Interviewer: The target is galactoside O-acetyltransferase, or a portion of it: MKIGNNVIINSNCLMMARGGITIEDDAMLAANVQLLSNNHDEYDRQVLLCNKITIKKGVWIGAGATILPGVTVGEYAIVGAGAIVTKDVPDYAVVVGSPARVVKTLDKDKF

The starting design is a 92-residue minibinder: GITVEITIDKYDNILANPYSEPDDDDGISDATIGRMQAAFLKVASELADEALASGKSKSYDTSAISNGVTYPARLEIDVDTDAGTVTFRFHP

Structure prediction before any mutation:
Amino acid sequence: MKIGNNVIINSNCLMMARGGITIEDDAMLAANVQLLSNNHDEYDRQVLLCNKITIKKGVWIGAGATILPGVTVGEYAIVGAGAIVTKDVPDYAVVVGSPARVVKTLDKDKF
Amino acid sequence: GITVEITIDKYDNILANPYSEPDDDDGISDATIGRMQAAFLKVASELADEALASGKSKSYDTSAISNGVTYPARLEIDVDTDAGTVTFRFHP
Repeated sequence: MKIGNNVIINSNCLMMARGGITIEDDAMLAANVQLLSNNHDEYDRQVLLCNKITIKKGVWIGAGATILPGVTVGEYAIVGAGAIVTKDVPDYAVVVGSPARVVKTLDKDKF
Repeated sequence: GITVEITIDKYDNILANPYSEPDDDDGISDATIGRMQAAFLKVASELADEALASGKSKSYDTSAISNGVTYPARLEIDVDTDAGTVTFRFHP
């Protein structure tokens, strides 16, 4: 597990790190965030499937959100509270819901 | 005072959870607690494999650094070989 500089991780976060987890500089995880870097094969439930999670620079993950295996959350993206993120999140995107969908793109010139 | 507790098992499941004793709130901001937790989690992640392999519990003074800030702490490492877990308790 790799954690960058000036990262904030709030209470009760669960990280399943067998597939690898990287949290880059300035990222903030609110309470009850789950980072799940492994899963089980649909047909052979004893087989563990691992895919790395990357939380890029300046990302803000809202309380109770879940990030699934193999997801990259792009720079300065925002993950809404309680969202279930199943696919990569573009840089500067705001995603909400289960499954999470982009609802807004932030203005990168304001950073 | 505040204790930051991080439990890591042999499957790399990690639970990070700060807590404080009743009547011992030092007025530390939530942002500072979150930064300490991230800094201490980085230290715990570096120590977990060796602690689990050795099976040895121990305690000592240490520190973690984040954004140029040093967070000194008393560290207790509690290895449960039957459960396959290690718990890191940081007392800043």

Where do they meet?

Designer: The binder's second strand forms backbone hydrogen bonds with target Asn12, Cys13, Met15 and Ala17. Its first helix lies against the target's loop residues from Met1 to Asn10. These structures and every effect on binding I describe are computed, and however reasonable they look, none is measured.

Interviewer: Binder Ala38, in that helix, rests against target Val7 and Ile9. What does p.Ala38Phe do?

Designer: It is expected to hurt badly, so the starting design remains our template. The mutant has no reliable bound arrangement, probably because the ring cannot fit where a methyl group sits.

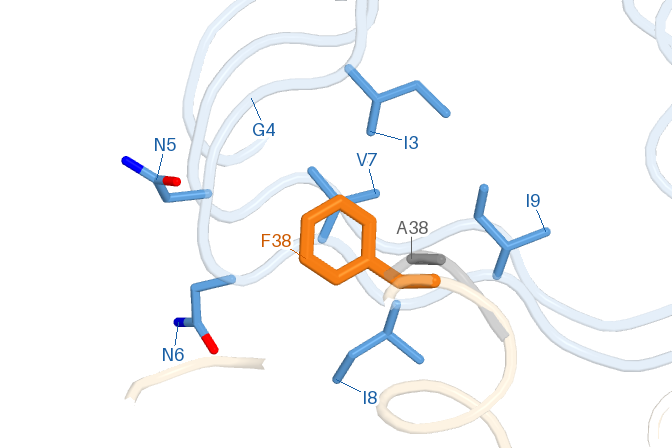
Replacement p.Ala38Phe near target Val7 and Ile9, with the old side chain gray, the new one orange and target residues blue. Only one of the repeated predictions is pictured each time, with dashes for its possible hydrogen bonds; the description keeps to bonds found in a majority of the models.

Interviewer: What about p.Asn13Gln with p.Lys42Phe? Binder Asn13 grazes target Met15 and Met16, while binder Lys42 leans on target Ile3.

Designer: This mutant is expected to be a much weaker binder. Its placement is uncertain, and neither replacement can be blamed alone.

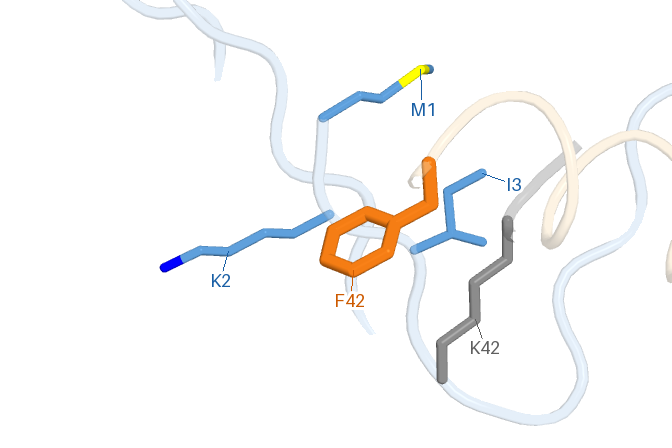
Replacement p.Lys42Phe near target Met1 and Ile3, overlaid on the template's pose.

Interviewer: And p.Asn13Glu with p.Asn17Asp? Besides Asn13's light contacts, binder Asn17 brushes target Ser11 and Asn12.

Designer: The pair is expected to hurt greatly, and no dependable complex emerges. Two new negative charges along the pairing strand may be costly to shield from water, but their effects aren't separated.

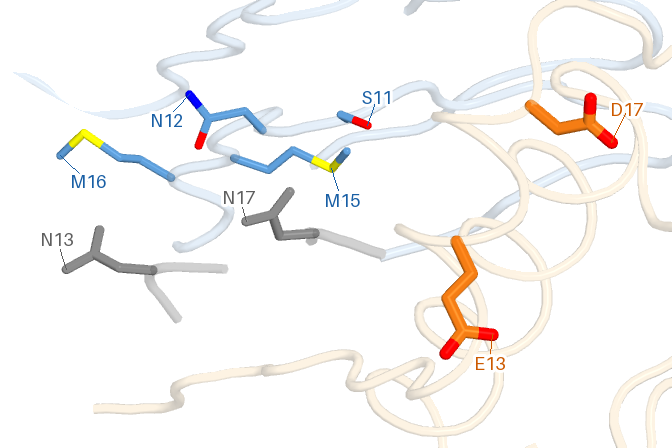
Replacements p.Asn13Glu and p.Asn17Asp near target Asn12 and Met16, overlaid on the template's pose.

Interviewer: Binder Ala16 pairs through its backbone with target Asn12 and Cys13. How does p.Ala16Tyr fare?

Designer: A weaker binder is expected. Tyrosine bonds to and presses against target Cys13, and binder Ile14 reaches target Met1. However, the bond to target Asn12 disappears, as does binder Gln37's bond to target Asn10, suggesting that the ring shifts the interface.

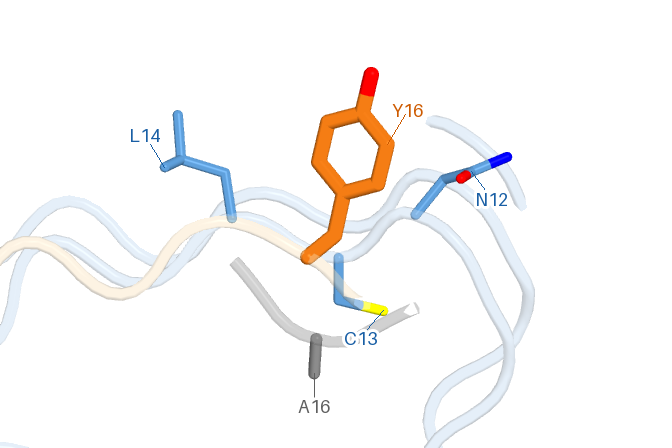
Replacement p.Ala16Tyr beside target Asn12, Cys13 and Leu14.

Interviewer: What of p.Asn17Ser, at that light contact with target Ser11 and Asn12?

Designer: Predicted binding is about the same, so the template stays. Serine hydrogen-bonds to target Asn12, perhaps merely replacing a bond to water.

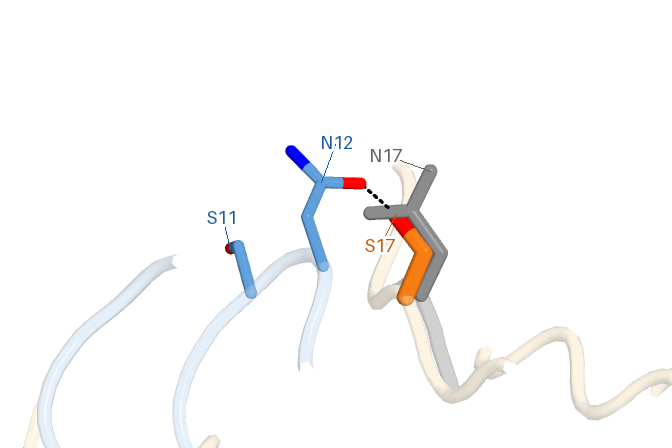
Replacement p.Asn17Ser beside target Ser11 and Asn12.

Interviewer: How about p.Ala38Met, where alanine meets target Val7 and Ile9?

Designer: It is expected to hurt severely, leaving no trustworthy placement. Even a flexible side chain seems too large here.

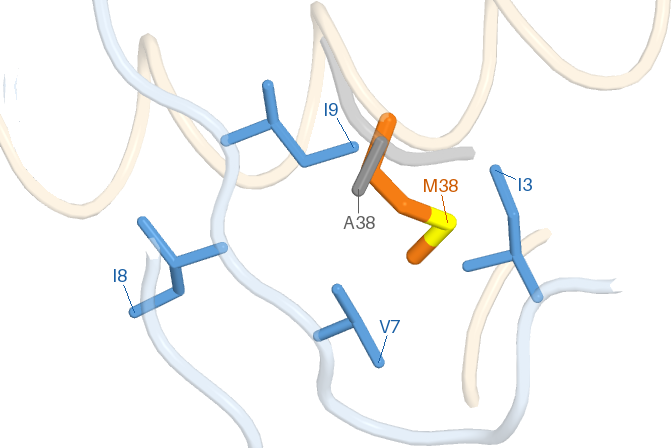
Replacement p.Ala38Met near target Ile3, Val7 and Ile9.

Interviewer: Binder Ser45, farther along the helix, only just reaches target Met1. What happens with p.Ser45Val?

Designer: It is expected to help, and the mutant becomes the template. Valine settles against target Met1, whose nonpolar side chain probably prefers methyl groups to a hydroxyl. Binder Asn17 also gains a hydrogen bond to target Asn12's backbone, while binder Lys42 loses its packing against target Ile3.

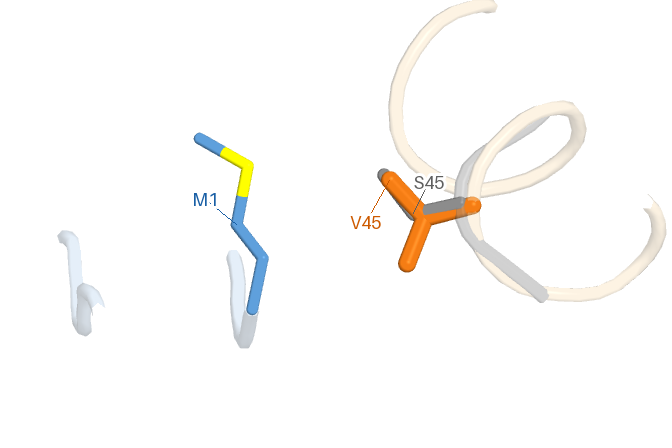
Replacement p.Ser45Val beside target Met1.

Interviewer: Binder Leu41 nestles among target Met1, Ile3 and Met15. What does p.Leu41Ile do?

Designer: Little change is expected, and leucine stays. Isoleucine keeps target Ile3 and trades the methionines for target Ile9, apparently an even exchange of hydrophobic contacts.

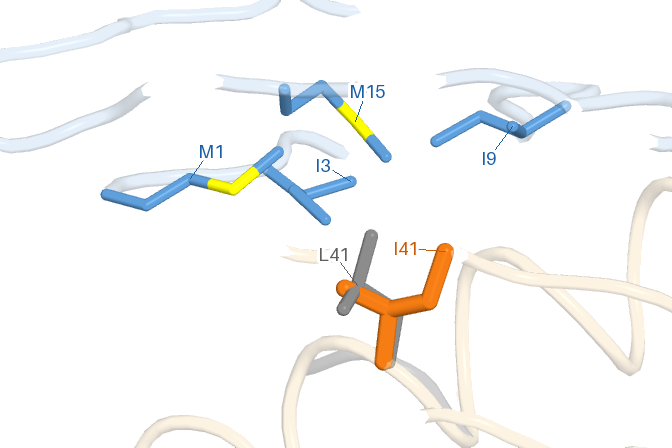
Replacement p.Leu41Ile among target Met1, Ile3, Ile9 and Met15.

Interviewer: Suppose p.Leu41Phe, in that same cluster, comes with p.Asn67Thr, where the binder's loop touches target Asn6?

Designer: A far weaker binder is expected, with no credible bound arrangement. The ring may crowd the cluster, though the loop replacement could also be responsible.

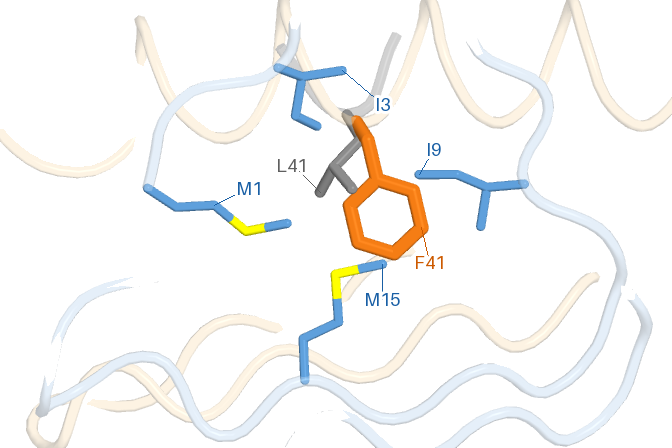
Replacement p.Leu41Phe among target Met1, Ile3, Ile9 and Met15.

Interviewer: And p.Ala38Tyr, at the contact with target Val7 and Ile9?

Designer: That is expected to hurt greatly. As with phenylalanine and methionine, the binder cannot be placed reliably, which points to a lack of room.

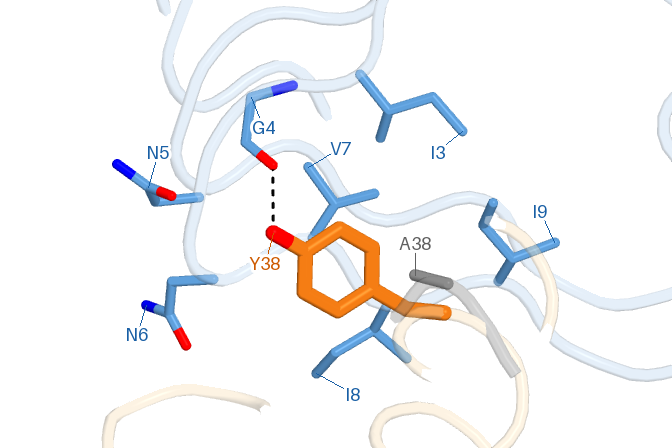
Replacement p.Ala38Tyr near target Ile3 through Ile9.

Interviewer: Binder Gln37, in the helix, hydrogen-bonds to the backbone of target Ile9 and Asn10. What about p.Gln37Asn?

Designer: The mutant is expected to be a stronger binder and takes over as template. Asparagine keeps only the bond to target Ile9, while binder Asn67's backbone gains one to target Asn5. The shorter amide might let the helix sit more comfortably, but the contacts alone don't explain the gain.

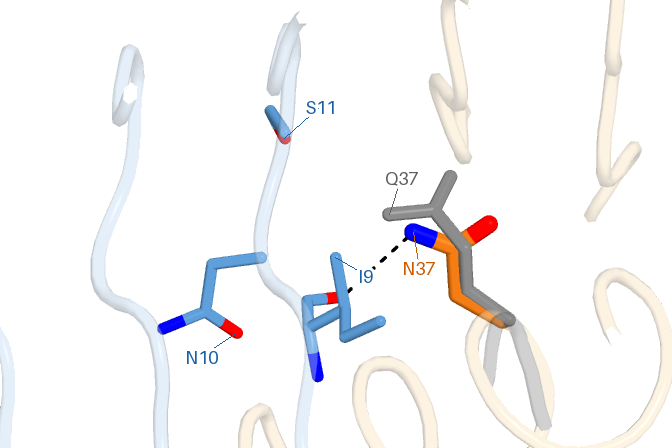
Replacement p.Gln37Asn beside target Ile9, Asn10 and Ser11.

Interviewer: Binder Ile14 lies against target Met15 and pairs with its backbone. How does p.Ile14Lys fare?

Designer: It is expected to hurt badly. Lysine only skims target Met1, Met15 and Ala17, and its backbone pairing is gone. Binder Asn17 loses its hold on target Asn12, and binder Asn67 its bond to target Asn5. A charge probably suits this greasy spot poorly, and lysine favors strands less than isoleucine does.

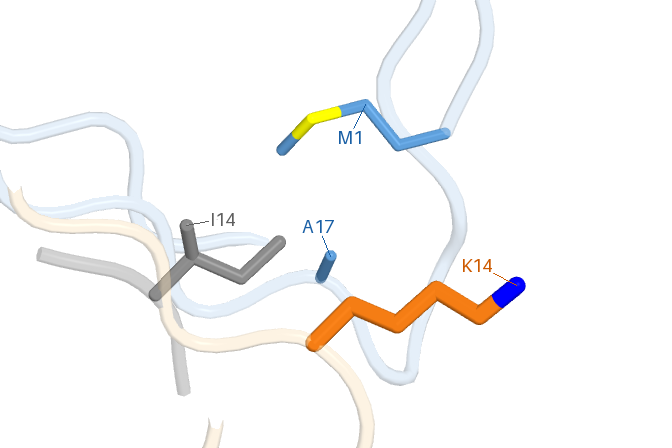
Replacement p.Ile14Lys near target Met1 and Ala17, with the old binder overlaid on the new pose.

Interviewer: What about p.Asn13Phe, where asparagine grazes target Met15 and Met16?

Designer: It is expected to be roughly neutral and isn't kept. The ring lies against target Leu14 and Met16, but binder Ile14 loses its packing with target Met15, possibly cancelling the benefit.

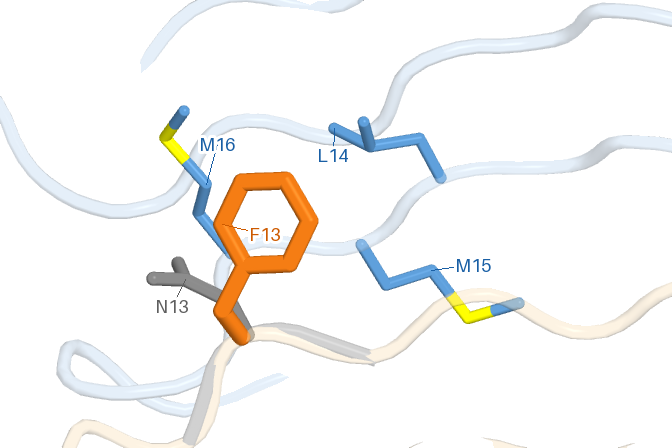
Replacement p.Asn13Phe beside target Leu14, Met15 and Met16.

Interviewer: And p.Asp26Ser with p.Ser66Asp? Binder Asp26, in a loop, has no lasting target contact, while Ser66, in the binder's third strand, hydrogen-bonds to target Asn6's backbone.

Designer: Together they are expected to help, and both enter the template. Binder Asp66 keeps that bond, while binder Asn67 loses its bond to target Asn5. Relocating a negative charge may matter, but the contacts offer no explanation, and neither replacement earns sole credit.

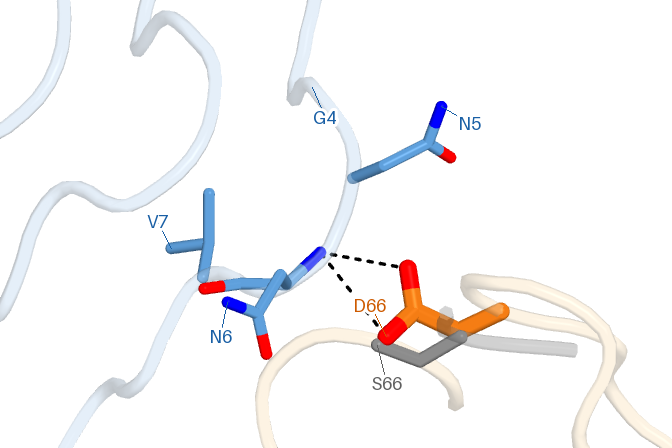
Replacement p.Ser66Asp near target Gly4 through Val7.

Interviewer: What does p.Asn13Met do to that faint contact with target Met15 and Met16?

Designer: This is expected to be a much weaker binder. Methionine contacts target Met1 and Met15 and pairs with the latter's backbone. Meanwhile, binder Asp12 loses its bond and packing with target Ala17, and binder Ile14 its packing with target Met15. The strand seems to be pulled out of alignment.

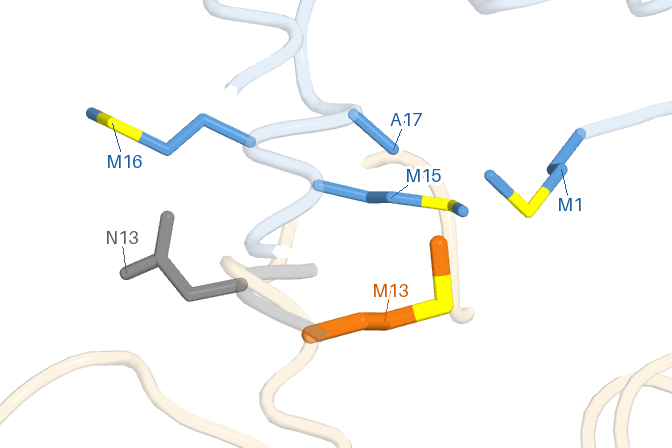
Replacement p.Asn13Met near target Met1, Met15, Met16 and Ala17.

Interviewer: Binder Thr85, in the fifth strand, makes no persistent target contact. What about p.Thr85Val?

Designer: No real difference is expected, so threonine stays. Valine doesn't engage the target either, presumably being too distant.

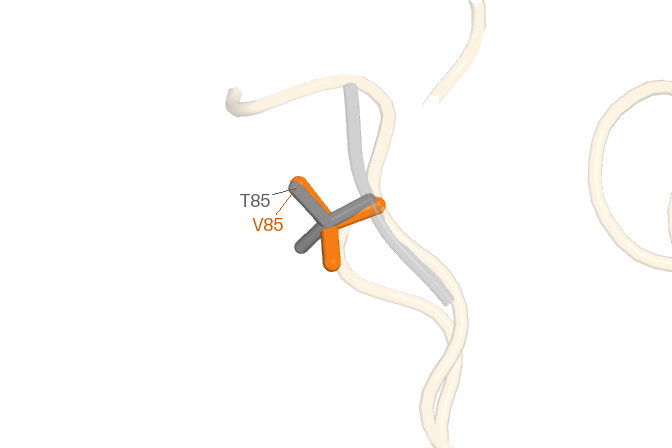
Replacement p.Thr85Val, with no target residue near enough to draw.

Interviewer: Binder loop residues Lys10 and Tyr11 both brush target Arg18. How do p.Lys10Gln and p.Tyr11Trp fare together?

Designer: They are expected to hurt severely, and the complex becomes uncertain. Such light contacts don't explain it, though either replacement might disturb the loop leading into the pairing strand.

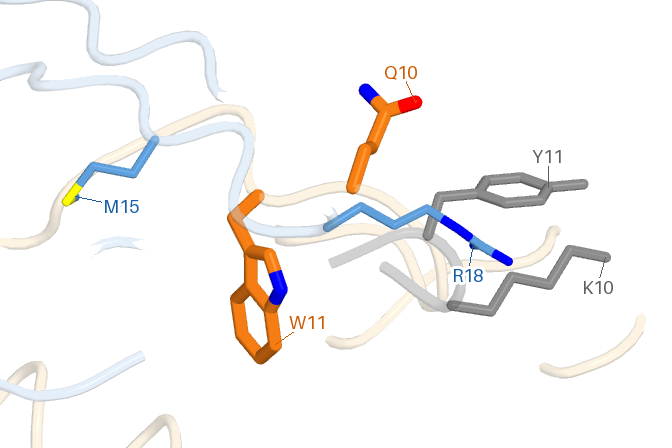
Replacements p.Lys10Gln and p.Tyr11Trp near target Met15 and Arg18, overlaid on the template's pose.

Interviewer: Binder Asn17 now rests on target Asn12 and bonds to its backbone. What does p.Asn17Tyr do?

Designer: It is expected to hurt. Tyrosine lies against target Ser11 and Asn12 without the hydrogen bond, so a small polar side chain probably fits better.

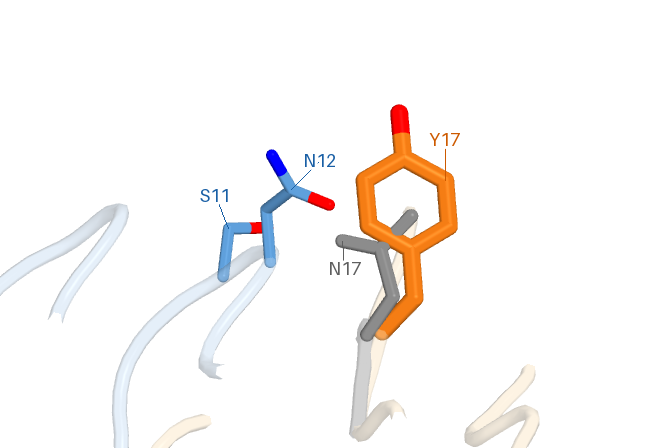
Replacement p.Asn17Tyr beside target Ser11 and Asn12.

Interviewer: Which design ranks highest overall?

Designer: The template carrying p.Asp26Ser, p.Gln37Asn, p.Ser45Val and p.Ser66Asp: GITVEITIDKYDNILANPYSEPDDDSGISDATIGRMNAAFLKVAVELADEALASGKSKSYDTSAIDNGVTYPARLEIDVDTDAGTVTFRFHP

It is expected to be a far stronger binder than the starting design, and its interface is predicted with confidence.

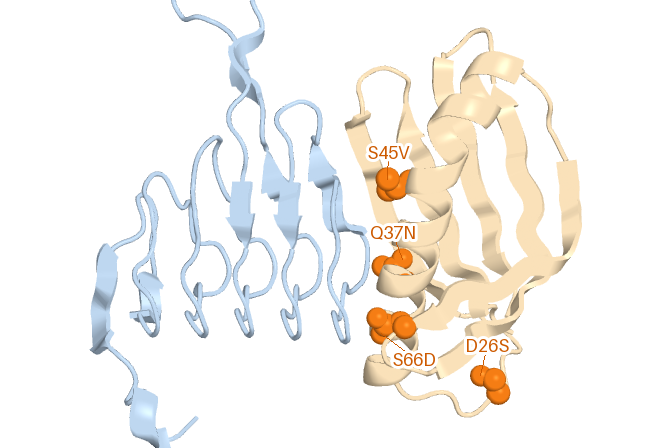
The final complex, with the target pale blue, the binder pale orange and side chains that differ from the start as orange spheres.

Interviewer: What does this target want from a binder?

Designer: The predictions favor a strand whose positions 12, 14 and 16 pair with the target's backbone between Asn12 and Ala17. On that binder strand, they prefer hydrophobic isoleucine at 14, small alanine at 16 and a compact hydrogen-bonding residue, asparagine or serine, at 17.

In the binder's helix, Gly34 bonds to target Ile9, and Arg35 to target Asn6. The favored side chains nearby are a short amide at 37, alanine at 38, leucine or isoleucine at 41, and valine at 45 against target Met1. Binder Ser26 and Asp66 are supported only as a pair.

The predictions argue against bulk at binder position 38, tyrosine at 16 or 17, lysine at 14 and methionine at 13. Extra side-chain contact seems a poor trade here when it costs the strand its backbone pairing.